The target was ribosomal protein S18-alanine N-acetyltransferase from Hyphomicrobium.

Target sequence: MPSAAIPLDPKNLSLLWASPERAEEIAALHARLFEQAWDAESIIRLIEHPASSSFIAQIREPRALAGFVIGRIAADEAEVLSIGVAPEWQRRGIGRHMAEGLVRAARRAEVKRLFLEVAADNDAAITLYEGLGFKIVGARKAYYQRAGAANVDAVILALDL

Starting sequence of the 83-residue minibinder: DVIVTIEFEDYPDVTVVVEFDPNEAEIYFVPIKDEDGNPLLVKVLAEDDDDDGEYKIEVKLYRRDGGDYVEDPEPVRIKIRRR

Folding the sequences together gives this model.
């Protein structure tokens, strides 16, 4: 029988900035979600970059890293470089919550456009971004490599701010 | 919401005010200029530290070189006042 979804108590979720001391945890989660995973050293470089606007979603009880967003704000544009939610915490609005944190930071910085690239077959992410108001603005043919399969297009989405 | 004022010892004409929900994290990018008019970037990271209304604020200062900011932050001395 399918399990009923248990709503996430808003008081049990904290949005925190991504600090380098959490990079090993972020890398471990990234490896669970992506075939071409980023290691902790790369995560540190990304989140310590001056233009970084990166957050994690922390569950308070039990203490757990539920998700991350790694973003960059430069000039009048911002970019989501990677976003992920642990499988056990998915479909509870955590991805949206983290993306909204980045959107707030981008609006305050007077960014005009936030963009990202996602695999064309990643329907869940595309649905999330479209629900946030992102629109498809382009594609890169055969951008993502898949083991034992044809490469997959990247879809470029943008949110005007 | 928590409202804090950040003052800079080495940039006395610069004041940064941030407002954040203590249950959320916020990141601010605030362009300023040094005494010679050169661009600098103040980055403020604010978040809830625990459940009793405490907060954690980190402030970083970066110089610009060409179109990019220098990756290593500058030393910064600040005073933080809560409203």
């Amino acid at each position: 029988m399918p399990s009923a979804a248990i709503p996430l108590d808003p008081k049990n979720l904290s949005l925190l900035w991504a600090s380098p001391e959490r990079a090993e945890e972020i890398a471990a989660l990234h490896a669970r979600l992506f075939e071409q995973a980023w290691d902790a050293e790369s995560i540190i470089r990304l989140i310590e970059h001056p233009a970084s606007s990166s957050f994690i979603a922390q569950i308070r009880e039990p203490r757990a890293l539920a998700g991350f967003v790694i973003g960059r704000i430069a000039a009048d544009e911002a970019e989501v470089l990677s976003i992920g939610v642990a499988p056990e915490w998915q479909r509870r609005g955590i991805g949206r919550h983290m993306a909204e944190g980045l959107v707030r930071a981008a609006r305050r910085a007077e960014v005009k456009r936030l963009f990202l690239e996602v695999a064309a077959d990643n329907d869940a992410a595309i649905t999330l971004y479209e629900g946030l108001g992102f629109k498809i603005v382009g594609a890169r043919k055969a951008y993502y490599q898949r083991a034992g399969a044809a490469n997959v297009d990247a879809v470029i989405l943008a949110l005007d701010l | 919401d928590v409202i804090v004022t950040i003052e800079f010892e080495d940039y006395p004409d610069v004041t940064v005010v941030v407002e954040f929900d203590p249950n959320e994290a916020e990141i601010y990018f605030v362009p300023i200029k040094d005494e010679d008019g050169n661009p600098l970037l103040v980055k403020v990271l604010a978040e809830d530290d625990d459940d009793d209304g405490e907060y954690k604020i980190e402030v970083k200062l970066y110089r610009r070189d060409g179109g990019d900011y220098v990756e290593d932050p500058e030393p910064v001395r600040i005073k933080i006042r809560r409203r």

All structures and effects on binding described here were computed predictions, not measurements.

The first mutant changed the binder's Glu24 to Ile, Glu26 to Leu and Tyr62 to Phe. Glu24 had hydrogen-bonded to target His97, Glu26 had formed salt bridges with target Arg104 and Arg108, and Tyr62 had rested on target Pro50. Our model suggested that these mutations greatly hindered recognition of the target, so the starting sequence remained the working design. The mutant could not be placed reliably, leaving no new contacts to inspect. Removing the charge that paired with two arginines was a plausible cause, though the three mutations could not be separated.

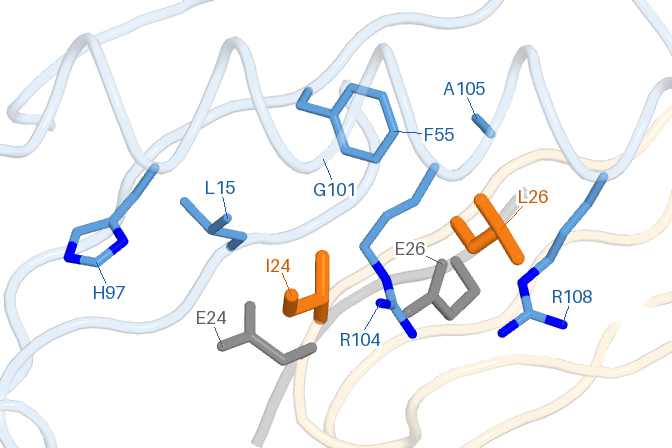
Glu26 to Leu and Glu24 to Ile near target His97, Arg104 and Arg108, with old side chains in gray, new ones in orange and target residues in blue. These views use one predicted model apiece and draw its polar contacts as dashes; the discussion ignores those that don't recur across predictions.

Next, Glu26 to Asp was paired with Glu47 to Leu. Binder Glu26 had bridged the two target arginines, while Glu47 had lain against target Leu16 and Trp17 and hydrogen-bonded to the Trp17 backbone. This mutant was predicted to engage the target far less strongly than the working design did. No trustworthy complex emerged. Aspartate keeps the charge with a shorter reach, and a leucine side chain cannot hydrogen-bond, so either mutation may have contributed.

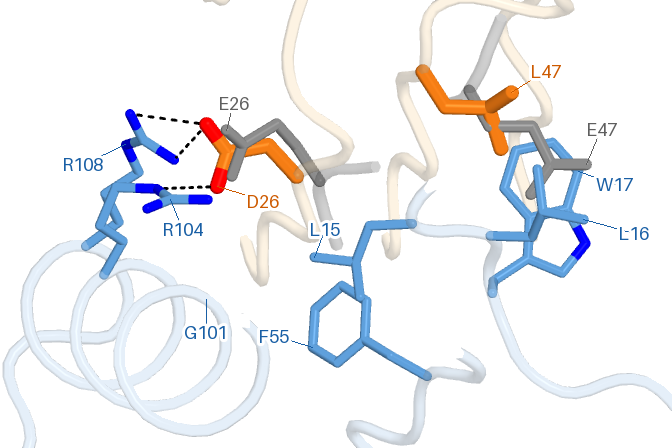
Glu26 to Asp and Glu47 to Leu, with target Leu16, Trp17, Arg104 and Arg108.

Another mutant combined Asn23 to Gln, Ala25 to Val and Glu47 to Phe. Binder Asn23 had only grazed the target, and Glu47 had bonded to the backbone of target Trp17. Binder Ala25 had nestled against target Leu15, Leu16 and Phe55, its backbone bonding to target Leu15 and Arg104. The binder's predicted hold on the target was much weaker, and its position became uncertain. Valine may have crowded a snug site, or phenylalanine may have cost a useful hydrogen bond.

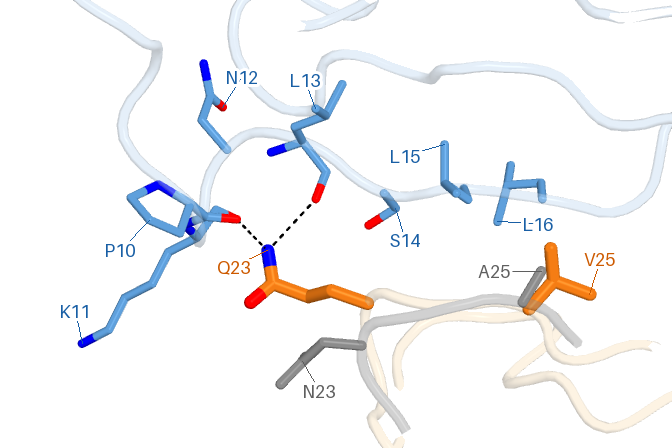
Ala25 to Val and Asn23 to Gln beside the target stretch from Pro10 to Leu16.

Leu41 to Ala and Tyr69 to His both lay near target Pro50, which the leucine had brushed and the tyrosine had packed against. Our model suggested that the pair severely hindered recognition. It gave no dependable binding geometry. Aromatic rings stack well on proline, so two smaller side chains may have left the target's ring poorly covered.

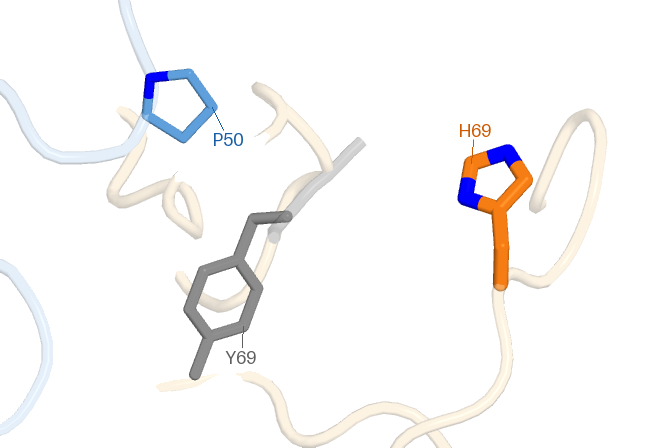
Tyr69 to His beside target Pro50, with the mutant overlaid on the earlier design's pose.

Phe29 to His was tested alone. The binder's phenylalanine, on the third strand, had contacted target Ala51, Ser53 and Ile73. The mutant was predicted to engage the target far more strongly, and it became the working design. His29 touched the same residues, and binder Asn23 now lay against target Ser14. A smaller, more polar ring may have suited a patch containing a serine hydroxyl, although the contacts changed too little to explain so large a gain.

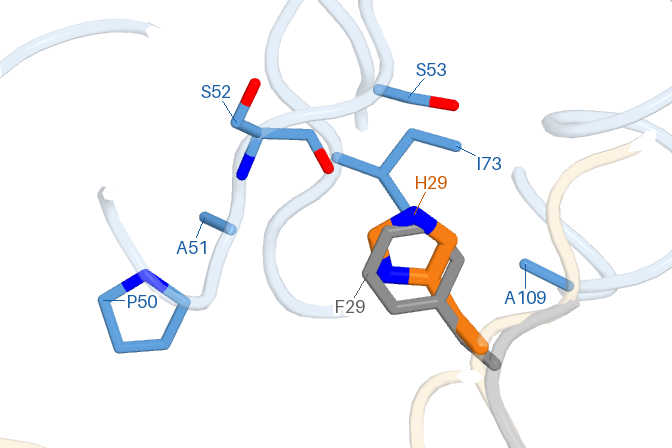
Phe29 to His among target Ala51, Ser53 and Ile73.

The next mutant carried Asn23 to Tyr, Glu26 to Tyr and Lys43 to Arg. In the working design, Asn23 had touched target Ser14 and bonded to target Leu15 and Arg60, and Glu26 had paired with target Arg104 and Arg108. Lys43 had hydrogen-bonded to the backbone of target His49, Pro50 and Ser52. The modelled hold on the target was much weaker. Tyr23 leaned on target Lys11 and Arg60 without the Arg60 bond, Tyr26 touched target Arg108 with no salt bridge, and Arg43 lay on target Pro50 but bonded only to Ser52. Trading well-aimed polar contacts for bulk probably accounted for the loss.

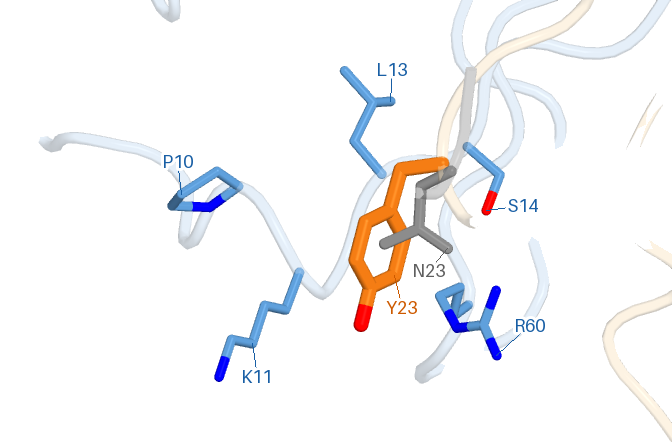
Asn23 to Tyr near target Lys11, Ser14 and Arg60.

Tyr28 to Val replaced a ring on the binder's third strand that had lain against target Arg108. Our model suggested that the mutation had little effect on recognition, and it was not kept. Val28 still touched that arginine, which gained a hydrogen bond to the backbone of binder Val17 but lost its packing and salt bridge with binder Glu26. These changes may have roughly cancelled.

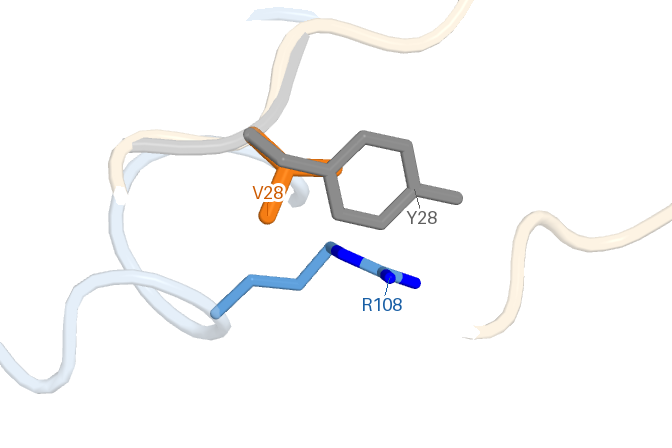
Tyr28 to Val beside target Arg108.

Leu45 to Ile altered a residue on the binder's fourth strand that had packed against target Trp17. This mutant was predicted to engage the target far less strongly than the working design did. Ile45 still reached the tryptophan, but contacts shifted elsewhere: binder Asn23 and Ala25 lost some, while Glu24 and Lys43 gained others. Isoleucine branches closer to the backbone and may have changed how the sheet sat on the target, though the contacts gave no clear explanation.

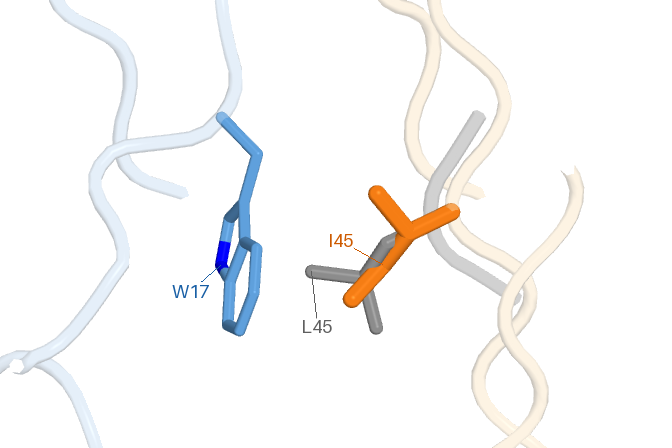
Leu45 to Ile beside target Trp17.

Lys43 to Glu reversed the charge of the binder side chain that had bonded to the backbone of target His49, Pro50 and Ser52. The binder's computed hold was much weaker. Glu43 made none of those bonds and only skimmed target Ala51 and Ser52, and binder Ala25 and Glu26 also lost contacts. Lysine can donate hydrogen bonds to backbone carbonyls, whereas glutamate cannot, which was the likely reason.

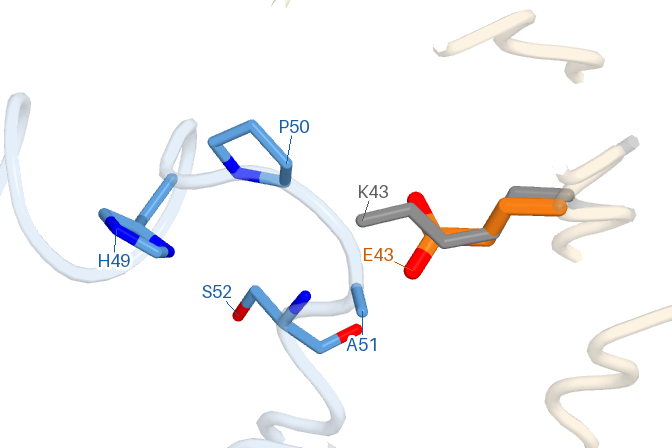
Lys43 to Glu with target His49, Pro50, Ala51 and Ser52.

Glu26 to Asp returned, now with Asp50 to Ile and Glu58 to Lys. Binder Glu26 had paired with target Arg104 and Arg108, Asp50 had scarcely reached target Arg60, and Glu58 had flanked target Trp17. Our model suggested that the combination hindered recognition. Asp26 kept both salt bridges but no longer packed against the arginines, Ile50 made only glancing contacts, and Lys58 stayed on the tryptophan. Binder Asn23 lost its backbone bond to target Leu15, and binder Glu24 lost a salt bridge to target Arg104. The shorter acid may have fitted less closely, but its effect was not isolated.

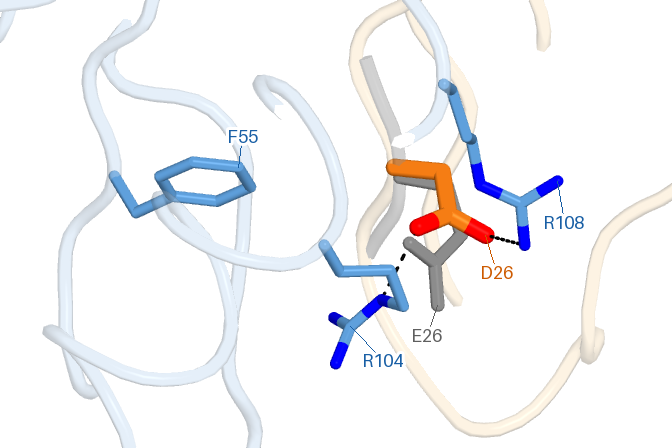
Glu26 to Asp near target Phe55, Arg104 and Arg108.

Asn23 to Leu, Glu24 to Phe and Leu45 to Ser came together. Binder Asn23 had bonded to target Leu15 and Arg60, Glu24 had engaged target His97 and Arg104, and Leu45 had covered target Trp17. The predicted hold on the target was far weaker. Leu23 touched target Pro10 and Phe24 touched target Arg104, with their former polar contacts gone, while Ser45 remained beside the tryptophan. The loop may have been displaced, and serine probably offered the tryptophan too little nonpolar surface.

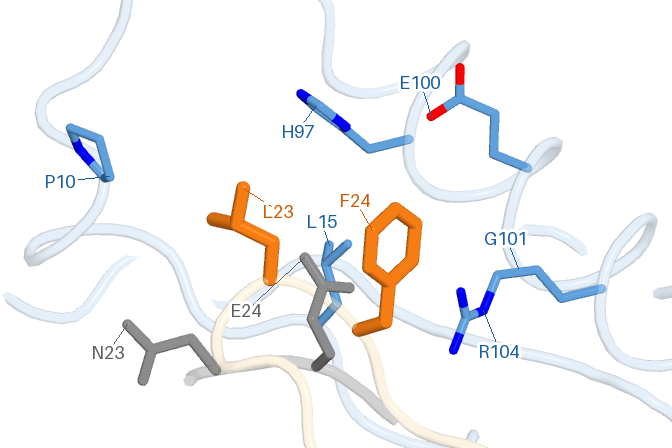
Asn23 to Leu and Glu24 to Phe near target Pro10, Leu15, His97 and Arg104, with the old binder overlaid on the new pose.

Glu24 to Leu was then combined with Ala46 to Phe. The binder's glutamate had made polar contacts with target His97 and Arg104, and its alanine had grazed target Trp17. The mutant was predicted to engage the target more strongly, and both mutations entered the working design. Leu24 settled against target Leu15, while Phe46 still hardly met the tryptophan. Binder Asn23 lost its contact with target Ser14, and Ala25 lost its packing on target Leu15 and its bond to target Arg104. The new leucine pairing may have outweighed these losses, although a contribution from Phe46 could not be excluded.

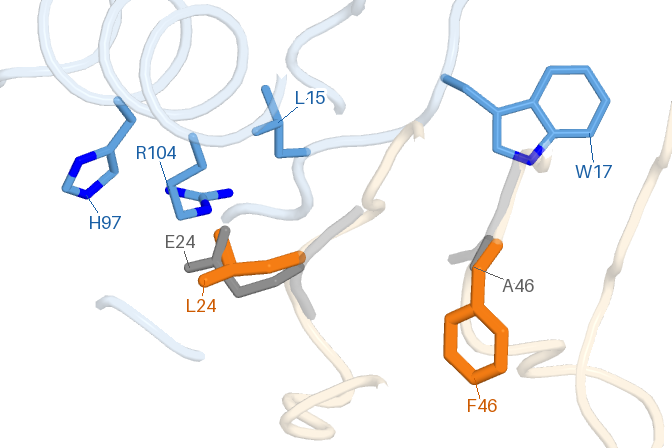
Glu24 to Leu and Ala46 to Phe, with target Leu15, Trp17, His97 and Arg104.

Glu58 to Leu and Tyr62 to Lys changed the binder's fifth strand, where the old residues had contacted target Trp17 and Pro50, respectively. Our model suggested that they greatly hindered recognition. Both of those contacts persisted, and Lys62 also reached target Ala51 and bonded to the backbone of target Ile73. Binder Pro31 and Arg64 picked up target Glu110 and Ala75, but binder Ala25, Glu26 and Lys43 each lost a contact. The binder may have shifted toward a new patch at the expense of its original fit.

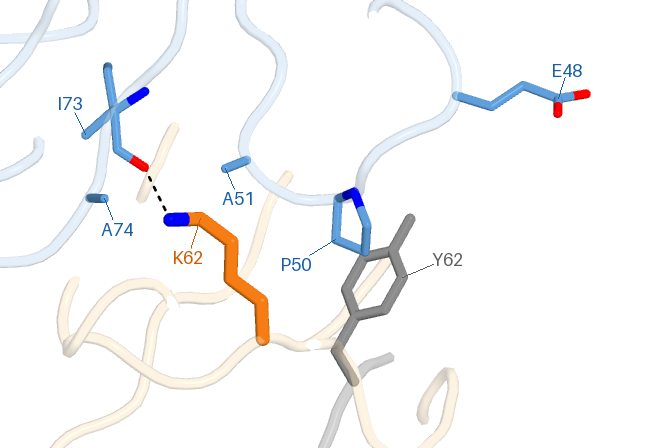
Tyr62 to Lys near target Pro50, Ala51 and Ile73.

The next mutant combined Lys33 to Thr, Glu47 to Gln and Tyr69 to Trp. Binder Lys33 had made no lasting target contact, Glu47 had touched target Leu16 and Trp17 and bonded to the latter's backbone, and Tyr69 had rested on target Pro50. The binder's predicted hold was stronger, and all three mutations were carried forward. Thr33 stayed clear of the target, Gln47 and Trp69 kept their predecessors' contacts, and binder His29 gained a hydrogen bond to target Ser53. A broader ring on the proline or an amide able to both donate and accept hydrogen bonds could have helped, but neither was tested alone.

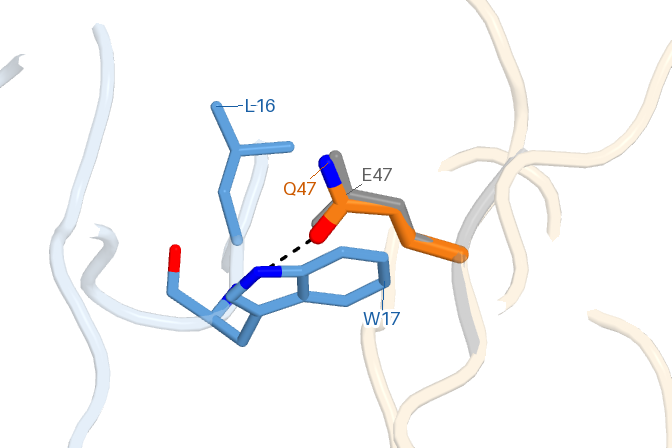
Glu47 to Gln beside target Leu16 and Trp17.

Leu45 to Met was paired with Asp50 to Pro. Binder Leu45 had packed against target Trp17, while Asp50, in a loop, had no steady partner on the target. This mutant was expected to engage the target less strongly than the working design did. Met45 kept the tryptophan contact, and the new proline brushed target Ser14 and Arg60. Binder Ala25 regained its earlier contacts, but Asn23 lost its bonds to target Leu15 and Arg60, and Leu24 moved from target Leu15 to Arg104. Either the longer side chain or the stiffer loop might have caused this rearrangement.

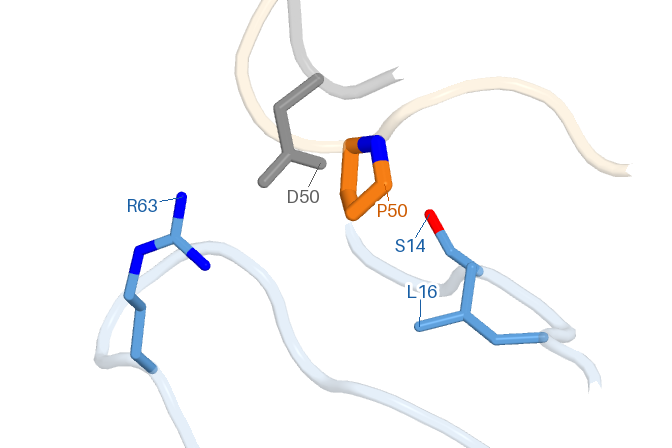
Asp50 to Pro near target Ser14, Leu16 and Arg63.

Tyr28 to Val was tried again in the updated working design, where the tyrosine still lay against target Arg108. This time our model suggested that it hindered recognition. As before, binder Val28 and the Val17 backbone met that arginine, and Glu26 stopped packing against it. Binder His29, however, also left target Ser53 and bonded to the backbone of target Pro50. Losing the recently gained serine bond may explain why a previously neutral mutation now carried a cost.

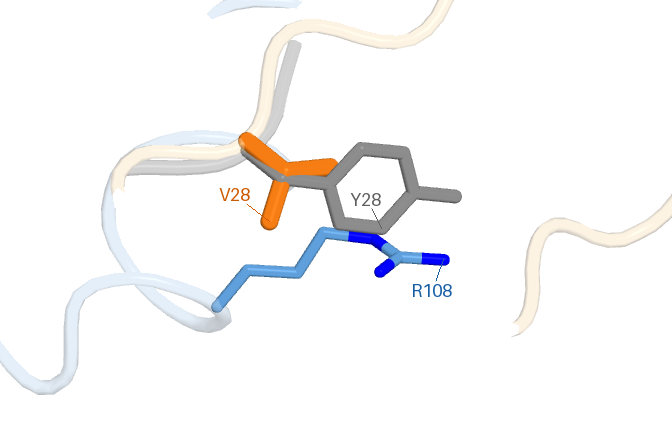
Tyr28 to Val with target Arg108.

Ile57 to Val came with Lys79 to Thr. Binder Ile57 had only skimmed target Trp17, and Lys79 had made no consistent target contact. The mutant was predicted to engage the target about as strongly as the working design did, and it was not adopted. Val57 remained marginal and Thr79 stayed out of contact, so both positions probably lay too far from the target to matter much.

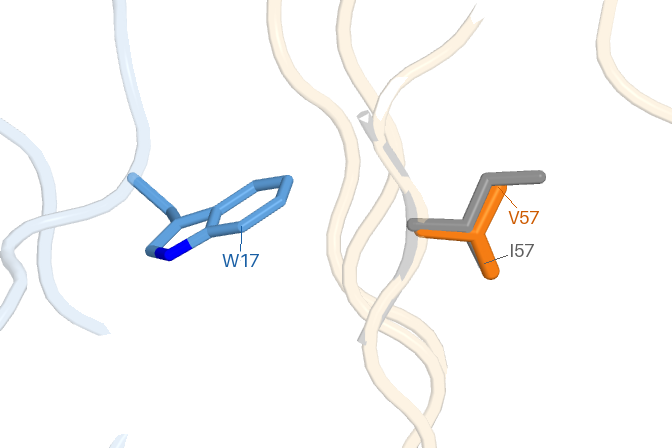
Ile57 to Val near target Trp17.

The best design overall carried Glu24 to Leu, Phe29 to His, Lys33 to Thr, Ala46 to Phe, Glu47 to Gln and Tyr69 to Trp. Its interface was modelled with confidence, and its predicted binding was far better than that of the starting design.

Final sequence: DVIVTIEFEDYPDVTVVVEFDPNLAEIYHVPITDEDGNPLLVKVLFQDDDDDGEYKIEVKLYRRDGGDWVEDPEPVRIKIRRR

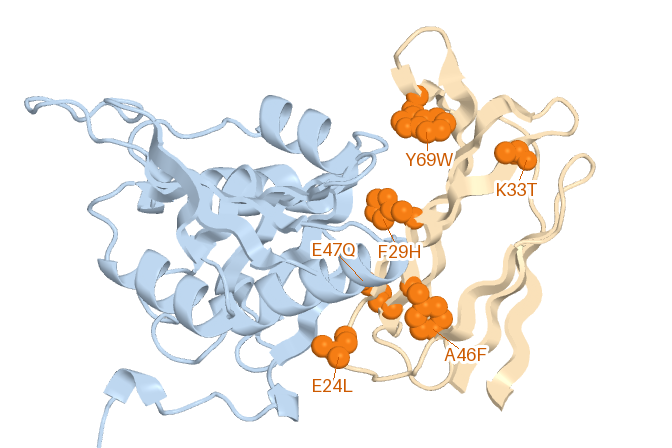
The whole final complex, with the target in pale blue, the binder in pale orange and side chains that differ from the start as orange spheres.

Taken together, the predictions favored a binder sheet that covered target Trp17 and Pro50 and was anchored by well-placed polar groups. Binder Ile27, Leu45, Gln47, Lys56 and Glu58 surrounded the tryptophan, with leucine preferred even to isoleucine at 45 and a hydrogen-bonding side chain favored at 47. The proline was best served by aromatic rings at binder positions 62 and 69, with Lys43 bonding to the target backbone around it. Binder Glu26 and Tyr28 met the target's Arg108, the glutamate also pairing with target Arg104. Histidine at binder position 29, beside target Ser53, gave the clearest gain from a single mutation. Along target Leu15, the favored binder loop held a hydrogen-bonding Asn23, a nonpolar Leu24 and a small Ala25.

The predictions argued most directly against an acid at binder position 43, isoleucine at 45 and, in the later design, valine at 28. Combined mutations also cautioned against shortening or neutralizing Glu26, enlarging Asn23 or Ala25, making position 47 nonpolar, or shrinking or removing the rings at 62 and 69. New contacts at the edge did not improve predicted binding when they came at the expense of these central ones.